# Reading a nanobody interface on a YdhG-like protein

The surface this nanobody covers is rich in aromatic side chains. Strands and neighboring loops present tyrosine, phenylalanine and methionine beside a few polar groups, and a further hydrophobic patch lies near the N-terminus. The target is a YdhG-like domain-containing protein from Bacteroidota, and its sequence here may represent a single domain.

Target sequence: MKTFKDVDEYINIFLSEGQESLKEMRSVITKLLVVPGESISYEMPAYNINGRPLLYFASFKNHIGFYALPSAHAEFYKGLAKYKKGKGSVQFPLAERLPLELISKIVKFRVTKIL

Starting nanobody: EVQLVESGGGLVQPGGSLRLSCAASGFTDEFYSISWVRQAPGKGLEWIGRIFFEGYTDYNPSLESLVTISRDNSKNTLYLQMNSLRAEDTATYYCARSRGPSPFGLSSISYWGQGTTVTVSS

Structure prediction before any mutation:
Amino acid sequence: MKTFKDVDEYINIFLSEGQESLKEMRSVITKLLVVPGESISYEMPAYNINGRPLLYFASFKNHIGFYALPSAHAEFYKGLAKYKKGKGSVQFPLAERLPLELISKIVKFRVTKIL
Amino acid sequence: EVQLVESGGGLVQPGGSLRLSCAASGFTDEFYSISWVRQAPGKGLEWIGRIFFEGYTDYNPSLESLVTISRDNSKNTLYLQMNSLRAEDTATYYCARSRGPSPFGLSSISYWGQGTTVTVSS
């Protein structure tokens, strides 16, 4: 079964426009982590702190799926109102700029809940 | 343990419709996707489409107008609705699981059901 070695390999299989959005997502996450546990899990980019899941993201045809676990999605429900979402998921359309400041706040929230 | 059991296959006349079911069990709250895949007699595998854990679906572009994948809100059953069936839709239909939203289609599949056979004939 084919899988990705790391997040660099994952990003490299997509078209250049999609790569830019994925790199932005990666950058926002890694800038907020002192020692990022970056890996591939469930065939997508995955982040952890001391082995505890922090969040995941994945590229689809027309959006990036962002999965920061249910408590974070509930906390930021109002800020995520315009996006398609579930209890632990949100879809950010590739046709729009990523809401990097909101993503940063969500990541910070998740970090504080793990520590 | 993960189990995938297809049902609903059988004989159907050209132009007819059929809904296949996939009973999925043994999952431990993971980011999975379930694909429908078919194999006509003497042919290779053809990926039909998939549904991701959160309900997102995507399809083989050549089949998208003919099929719909759905999920029962009470969870563990997935469906493949097929309409306007033709003789060339005769195949064994499988549901199959991947461990995530892989872009690789068939090569990402790690679990296969046993299949259910659909025959489209007069």

Structures and outcomes alike come from computer prediction, with nothing measured in an assay. Numbering runs sequentially along each chain, without an antibody scheme. Each step mutates the best design so far and is compared with it.

## F52I + I109L

Binder F52, in CDR2, rests against target F60 and Y67, while I109, in CDR3, only grazes target M1. What happens when they become isoleucine and leucine?

Predicted binding is greatly reduced, and the starting design stays. No reliable complex emerges. Losing an aromatic ring between aromatic partners is a plausible cause, although the mutations are not separated.

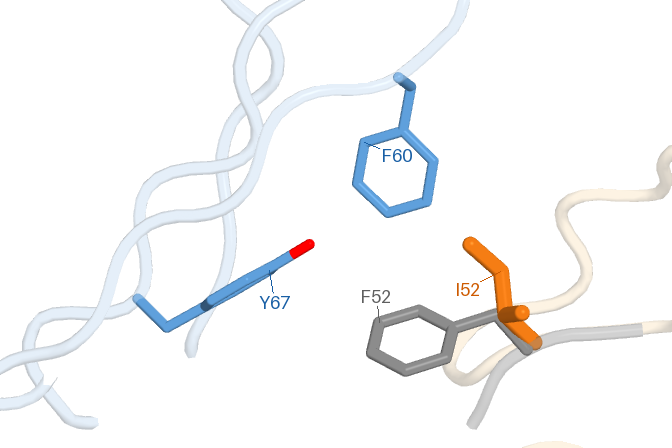
F52I laid onto the earlier pose near target F60 and Y67, with the old side chain gray, the new one orange and target residues blue. Throughout, dashed lines are the polar contacts of just the one model drawn; only those that persist from model to model count as bonds in the text.

## R99F + F104V

In CDR3, R99 brushes target Y42 and E43, and F104 lies against target K2, F4 and I13. How does adding a ring at one position and removing it at the other play out?

The variant is a far poorer predicted binder, with no dependable placement. Valine may be too short for the N-terminal patch, but R99F could also be responsible.

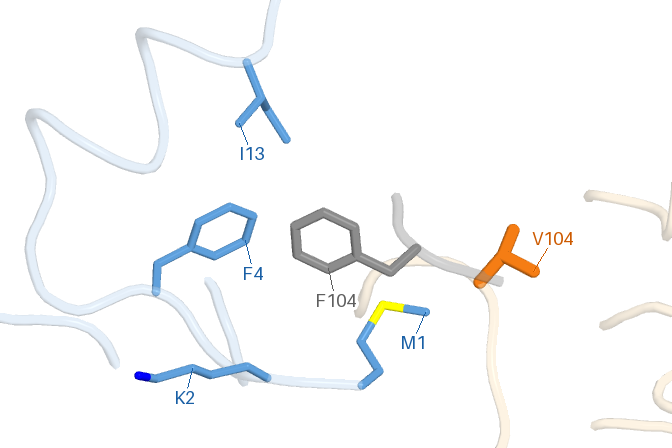
F104V beside target M1, K2, F4 and I13.

## F31R + Y56R

Binder F31, in CDR1, nestles among target Y42, M44, Y56 and Y67. The binder's own Y56, in CDR2, meets target F60 and H63. What does arginine at both positions do?

The pair is computed to be strongly unfavorable, and the binding geometry becomes uncertain. Charged groups are probably costly to bury against these largely nonpolar surfaces.

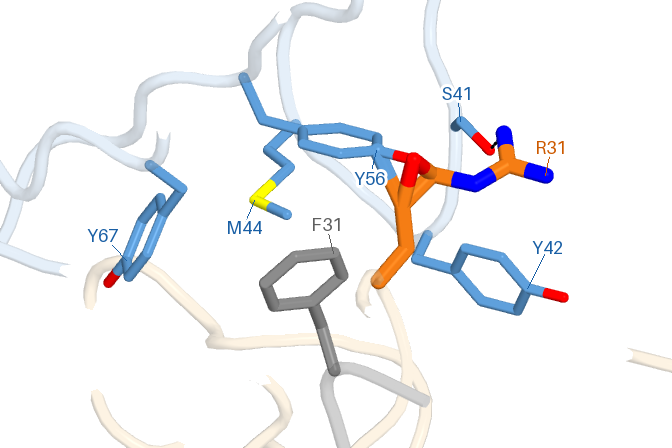
F31R among target Y42, M44, Y56 and Y67.

## F31M + S107N

Suppose methionine takes binder F31's place among the target's tyrosines and M44, while asparagine replaces S107, a CDR3 residue that skims target M1 and K2. How does the design respond?

Predicted binding is sharply reduced, and the nanobody cannot be placed with confidence. Methionine is hydrophobic but flexible, and may be a poor substitute for a flat ring. The share due to S107N is unknown.

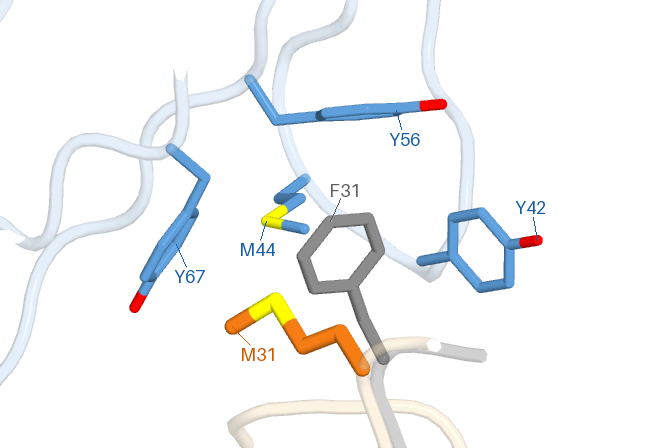
F31M laid onto the earlier pose, with target Y42, M44, Y56 and Y67.

## F31V

What if the only change is valine for binder F31, the ring that contacts target Y42, M44, Y56 and Y67?

This alone makes a much poorer predicted binder, so the starting design remains the best so far. There is no trustworthy pose to inspect, but a short, branched side chain presumably cannot span the cluster as phenylalanine does.

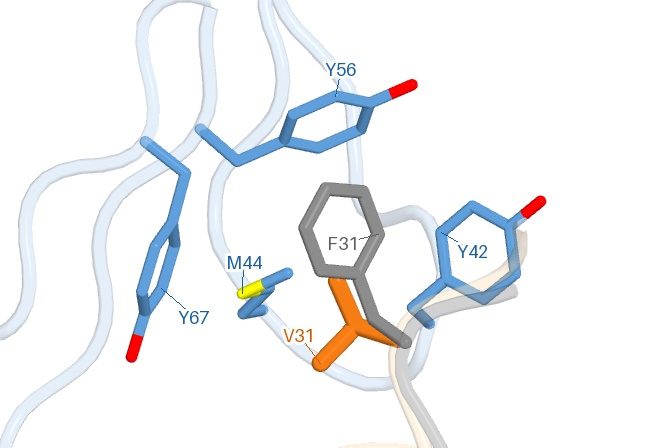
F31V superimposed on the earlier pose, with target Y42, M44, Y56 and Y67.

## E54D + R99N

Binder E54, in CDR2, leans on target Y67 and hydrogen-bonds to target S89. Binder R99 lightly touches target Y42 and E43. What comes of shortening the acid and replacing the arginine with neutral asparagine?

Predicted binding is greatly improved, and both mutations are carried forward. D54 hydrogen-bonds to target Q91, while N99 stays peripheral. Binder S108 gains a hydrogen bond to target E43, although binder S102 and P103 lose their packing against target E43 and I13, respectively. The shorter acid may suit this polar edge, but neither mutation can take sole credit.

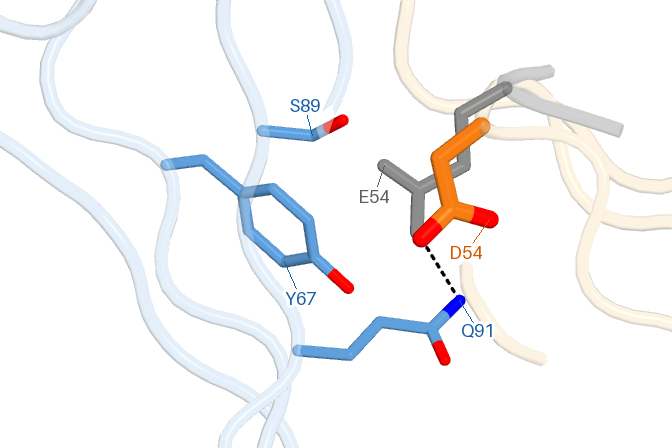
E54D with target Y67, S89 and Q91.

## P101L

Binder P101, in CDR3, sits on target M44, A58 and F60. How does leucine compare?

It gives a better predicted binder and joins the best design so far. L101 contacts target M44, A58 and Y67, and its backbone hydrogen-bonds to that of target Y42. Proline lacks an amide hydrogen, so leucine may help by freeing the backbone to pair while keeping hydrophobic contact. Binder F53 now reaches target S89, and binder S102 and P103 recover their packing. Binder F52 leaves target Y67, and the S108 hydrogen bond disappears.

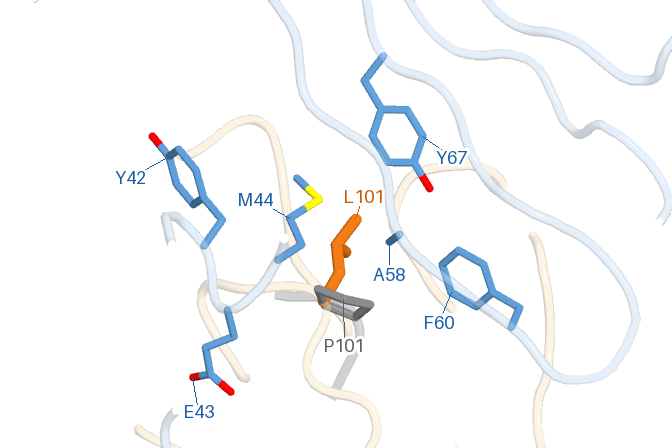
P101L with target Y42, M44, A58, F60 and Y67.

## N99L + L101W

Binder N99 scarcely reaches target Y42, whereas L101 pairs with that residue's backbone and covers target M44, A58 and Y67. What follows from leucine at 99 and tryptophan at 101?

The combination is computed to be highly unfavorable and is dropped. W101 keeps those contacts and adds target F60, yet binder F53, D54 and S102 lose interactions with target S89, Q91 and E43, respectively. The bulky indole may displace the surrounding loops, though N99L could contribute.

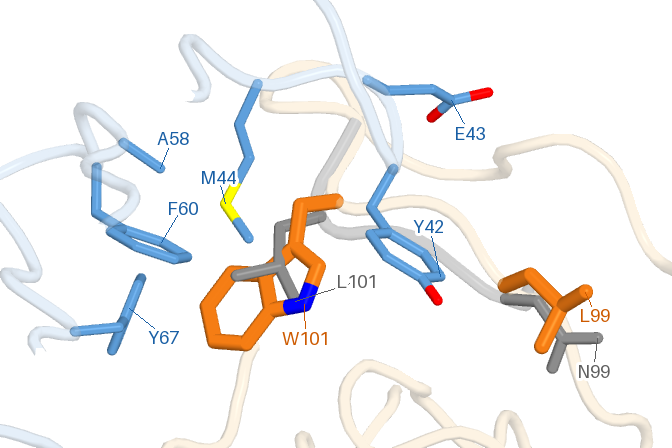
N99L + L101W with target Y42, E43, M44, A58, F60 and Y67.

## F31I + Y56H

Binder F31 lies in the target's tyrosine cluster, and binder Y56 against target F60 and H63. How do isoleucine and histidine fare in their places?

Together they make a far poorer predicted binder. H56 keeps the same partners, but I31 misses target Y67. Binder D29, F53 and D54 also lose interactions with target Y42, S89 and Q91, respectively. Smaller side chains may support CDR1 and CDR2 less well.

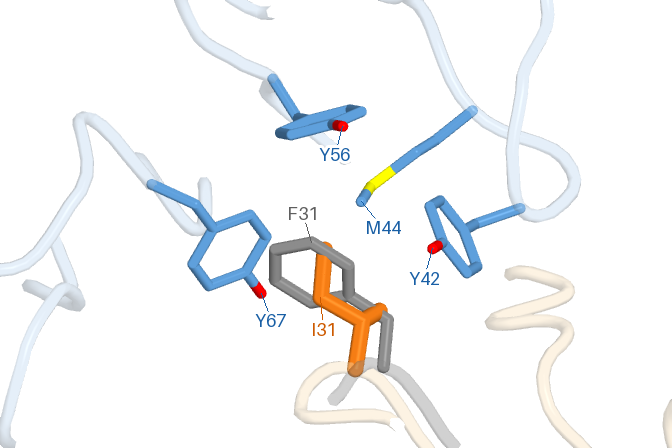
F31I among target Y42, M44, Y56 and Y67.

## F31Y + P103F

Now binder F31 gains a hydroxyl within that cluster, and phenylalanine replaces P103, a CDR3 residue resting on target F4, I13 and F14. What is the net effect?

Predicted binding is essentially unchanged, and neither mutation is kept. Y31 retains the old partners, suggesting that the site accepts either ring. F103 makes no lasting contact, but binder S102 gains target F4 and a hydrogen bond to the target E43 backbone, and binder F104 reaches target T3. Gains and losses may cancel.

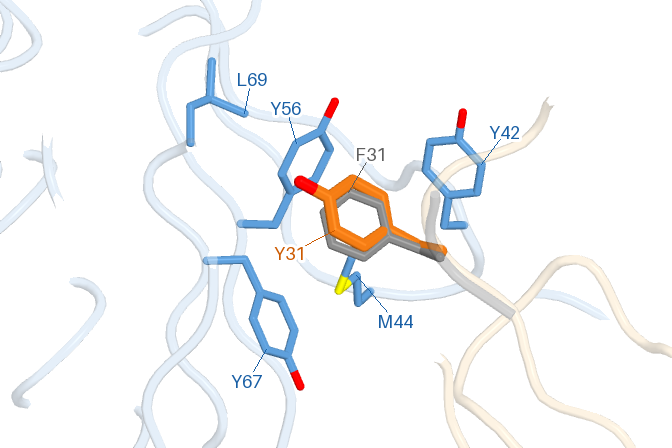
F31Y with target Y42, M44, Y56, Y67 and L69.

## Y56L

Binder Y56 presses its ring against target F60 and H63. What does aliphatic leucine do here on its own?

Predicted binding is heavily reduced. L56 lies instead against target K84, K85, G86 and Q91. Binder D54 switches its hydrogen bond from target Q91 to S89, and binder P103 leaves target F4. The pose shifts, suggesting that the tyrosine helps hold CDR2 in register.

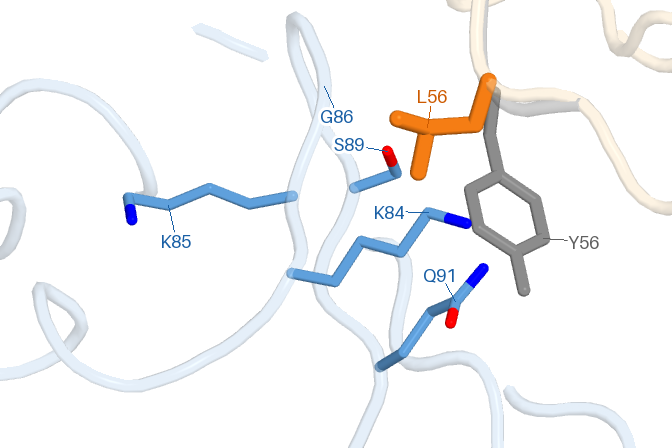
Y56L, with the old binder laid onto the new pose, near target K84, K85, G86, S89 and Q91.

## G105P + S107D

In CDR3, G105 has no consistent target contact, and S107 just skirts target M1 and K2. What do proline and aspartate bring?

The pair is computed to be favorable and enters the best design so far. The contacts do not explain why: P105 has no steady partner, and D107 merely grazes target M1. Proline might stiffen the loop, or the acid might be drawn to the positive charge around target K2.

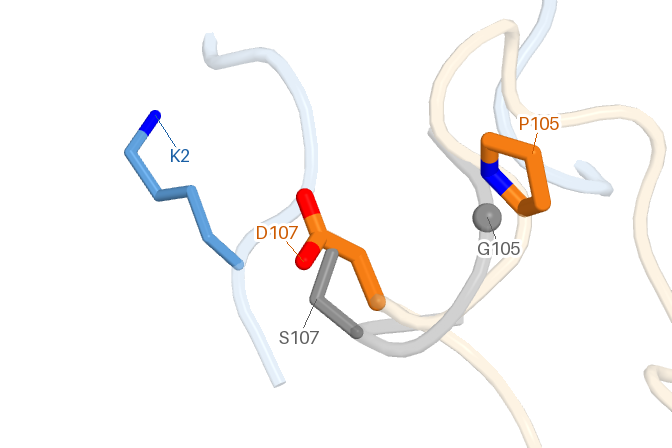
G105P + S107D near target K2.

## F52Y + L101A

Binder F52 now contacts target F60, while L101 touches target M44 and Y67 and pairs with the target Y42 backbone. What if the first gains a hydroxyl and the second shrinks to alanine?

The result is a poorer predicted binder. Y52 still meets target F60, and A101 keeps the backbone bond but loses the packing. Binder F53 and D54 also let go of target S89 and Q91. The missing leucine bulk is a likely cause, although F52Y is not tested alone.

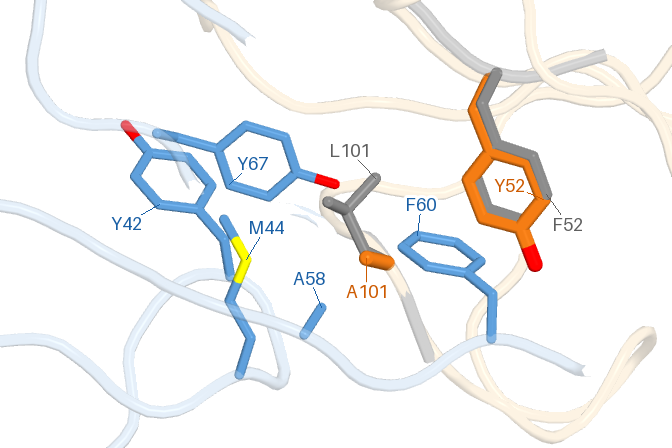
F52Y + L101A with target Y42, M44, A58, F60 and Y67.

## G100L

Binder G100, in CDR3, makes only glancing contact with target Y42 and E43. What happens when it acquires a leucine side chain?

Predicted binding is reduced. L100 settles against both residues, and binder S102 gains a hydrogen bond to target E43, so the contacts do not account for the decline. Perhaps the loop needs a backbone shape that glycine adopts more easily.

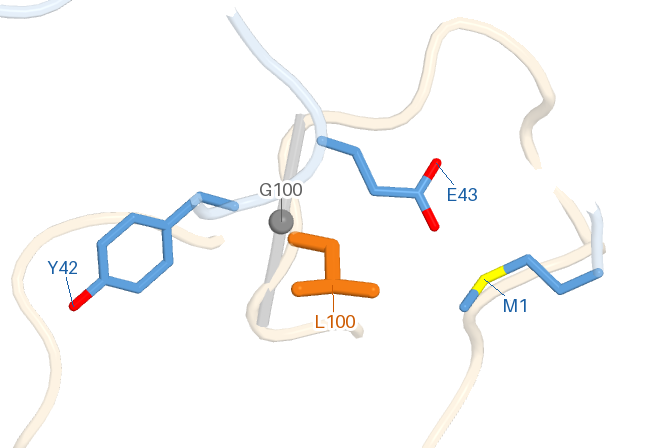
G100L beside target M1, Y42 and E43.

## Y56P

How does the design respond when proline replaces binder Y56, the partner of target F60 and H63?

It becomes a much poorer predicted binder. P56 loses target F60 and hardly reaches target H63 and Q91. As with leucine here, binder F53 leaves target S89 and binder D54 trades target Q91 for S89. The shared pattern points to the missing aromatic ring, with backbone strain a possible extra cost.

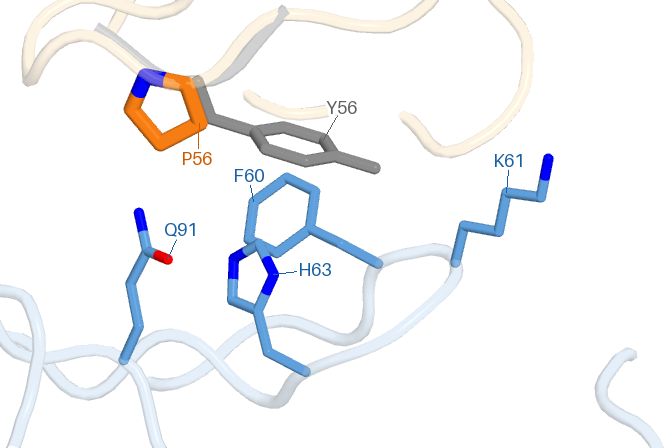
Y56P with target F60, K61, H63 and Q91.

## S98N + L101N

In CDR3, S98 brushes target E43, and L101 lies on target M44 and Y67 beside its backbone bond to target Y42. What does asparagine at both positions yield?

The change is computed to be strongly unfavorable. N98 has no stable contact. N101 keeps the backbone bond and meets target M44, A58 and F60, while binder F53 and P103 lose target S89 and F14. Placing a polar amide on this nonpolar surface is probably costly, though S98N may matter too.

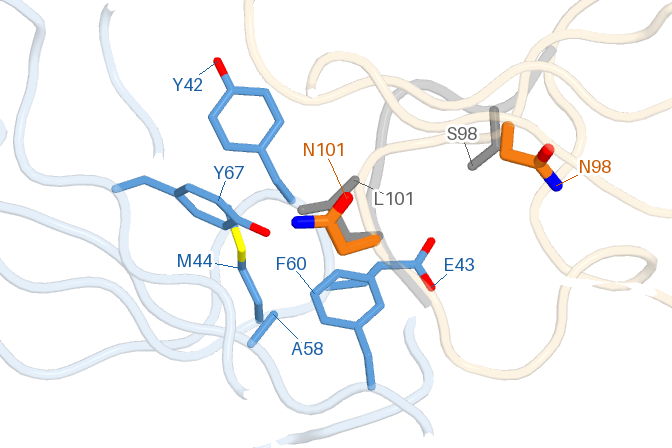
S98N + L101N with target Y42, E43, M44, A58, F60 and Y67.

## P103G

Binder P103 fits against target F4, I13 and F14. What is the effect of glycine in its place?

Predicted binding is greatly reduced, and proline stays. G103 only skims target E43, and binder F104 loses target I13. Phenylalanine at 103 also gives up the patch, but there it comes with F31Y and new neighboring contacts. Glycine brings no such compensation and may loosen the loop.

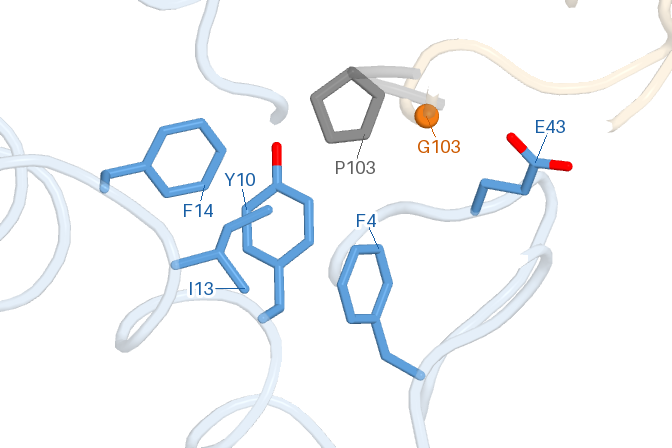
P103G with target F4, Y10, I13, F14 and E43.

## E54D + R99N + P101L + G105P + S107D

The best design overall carries these mutations. It is a far better predicted binder than the start, with a confidently modelled interface.

Final nanobody: EVQLVESGGGLVQPGGSLRLSCAASGFTDEFYSISWVRQAPGKGLEWIGRIFFDGYTDYNPSLESLVTISRDNSKNTLYLQMNSLRAEDTATYYCARSNGLSPFPLDSISYWGQGTTVTVSS

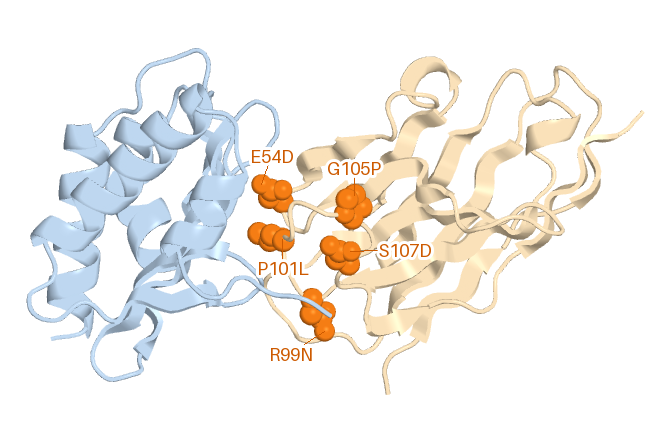
The whole final complex, with the target pale blue, the binder pale orange and side chains that differ from the start as orange spheres.

So what does this target want? The predictions favor aromatic rings at binder 31, among the target's tyrosines and M44, and at binder 56, against target F60 and H63. Phenylalanine suits the first, where tyrosine also appears tolerated, and tyrosine suits the second. At binder 101 they favor leucine, a medium-sized hydrophobic residue whose backbone can pair with target Y42. Binder P103 and F104 cover the N-terminal patch and F52 adds contact with target F60, though the evidence for both phenylalanines comes only from paired mutations.

Around this core, binder D54 hydrogen-bonds to target Q91, and binder S102 and S108 to target E43. The binder's D54 with N99, and P105 with D107, are favored as pairs. The predictions argue against nonaromatic residues at binder 31 or 56, glycine at 103 and leucine at 100, and less directly against tiny, polar or very bulky residues at 101. Extra contacts alone do not ensure better predicted binding.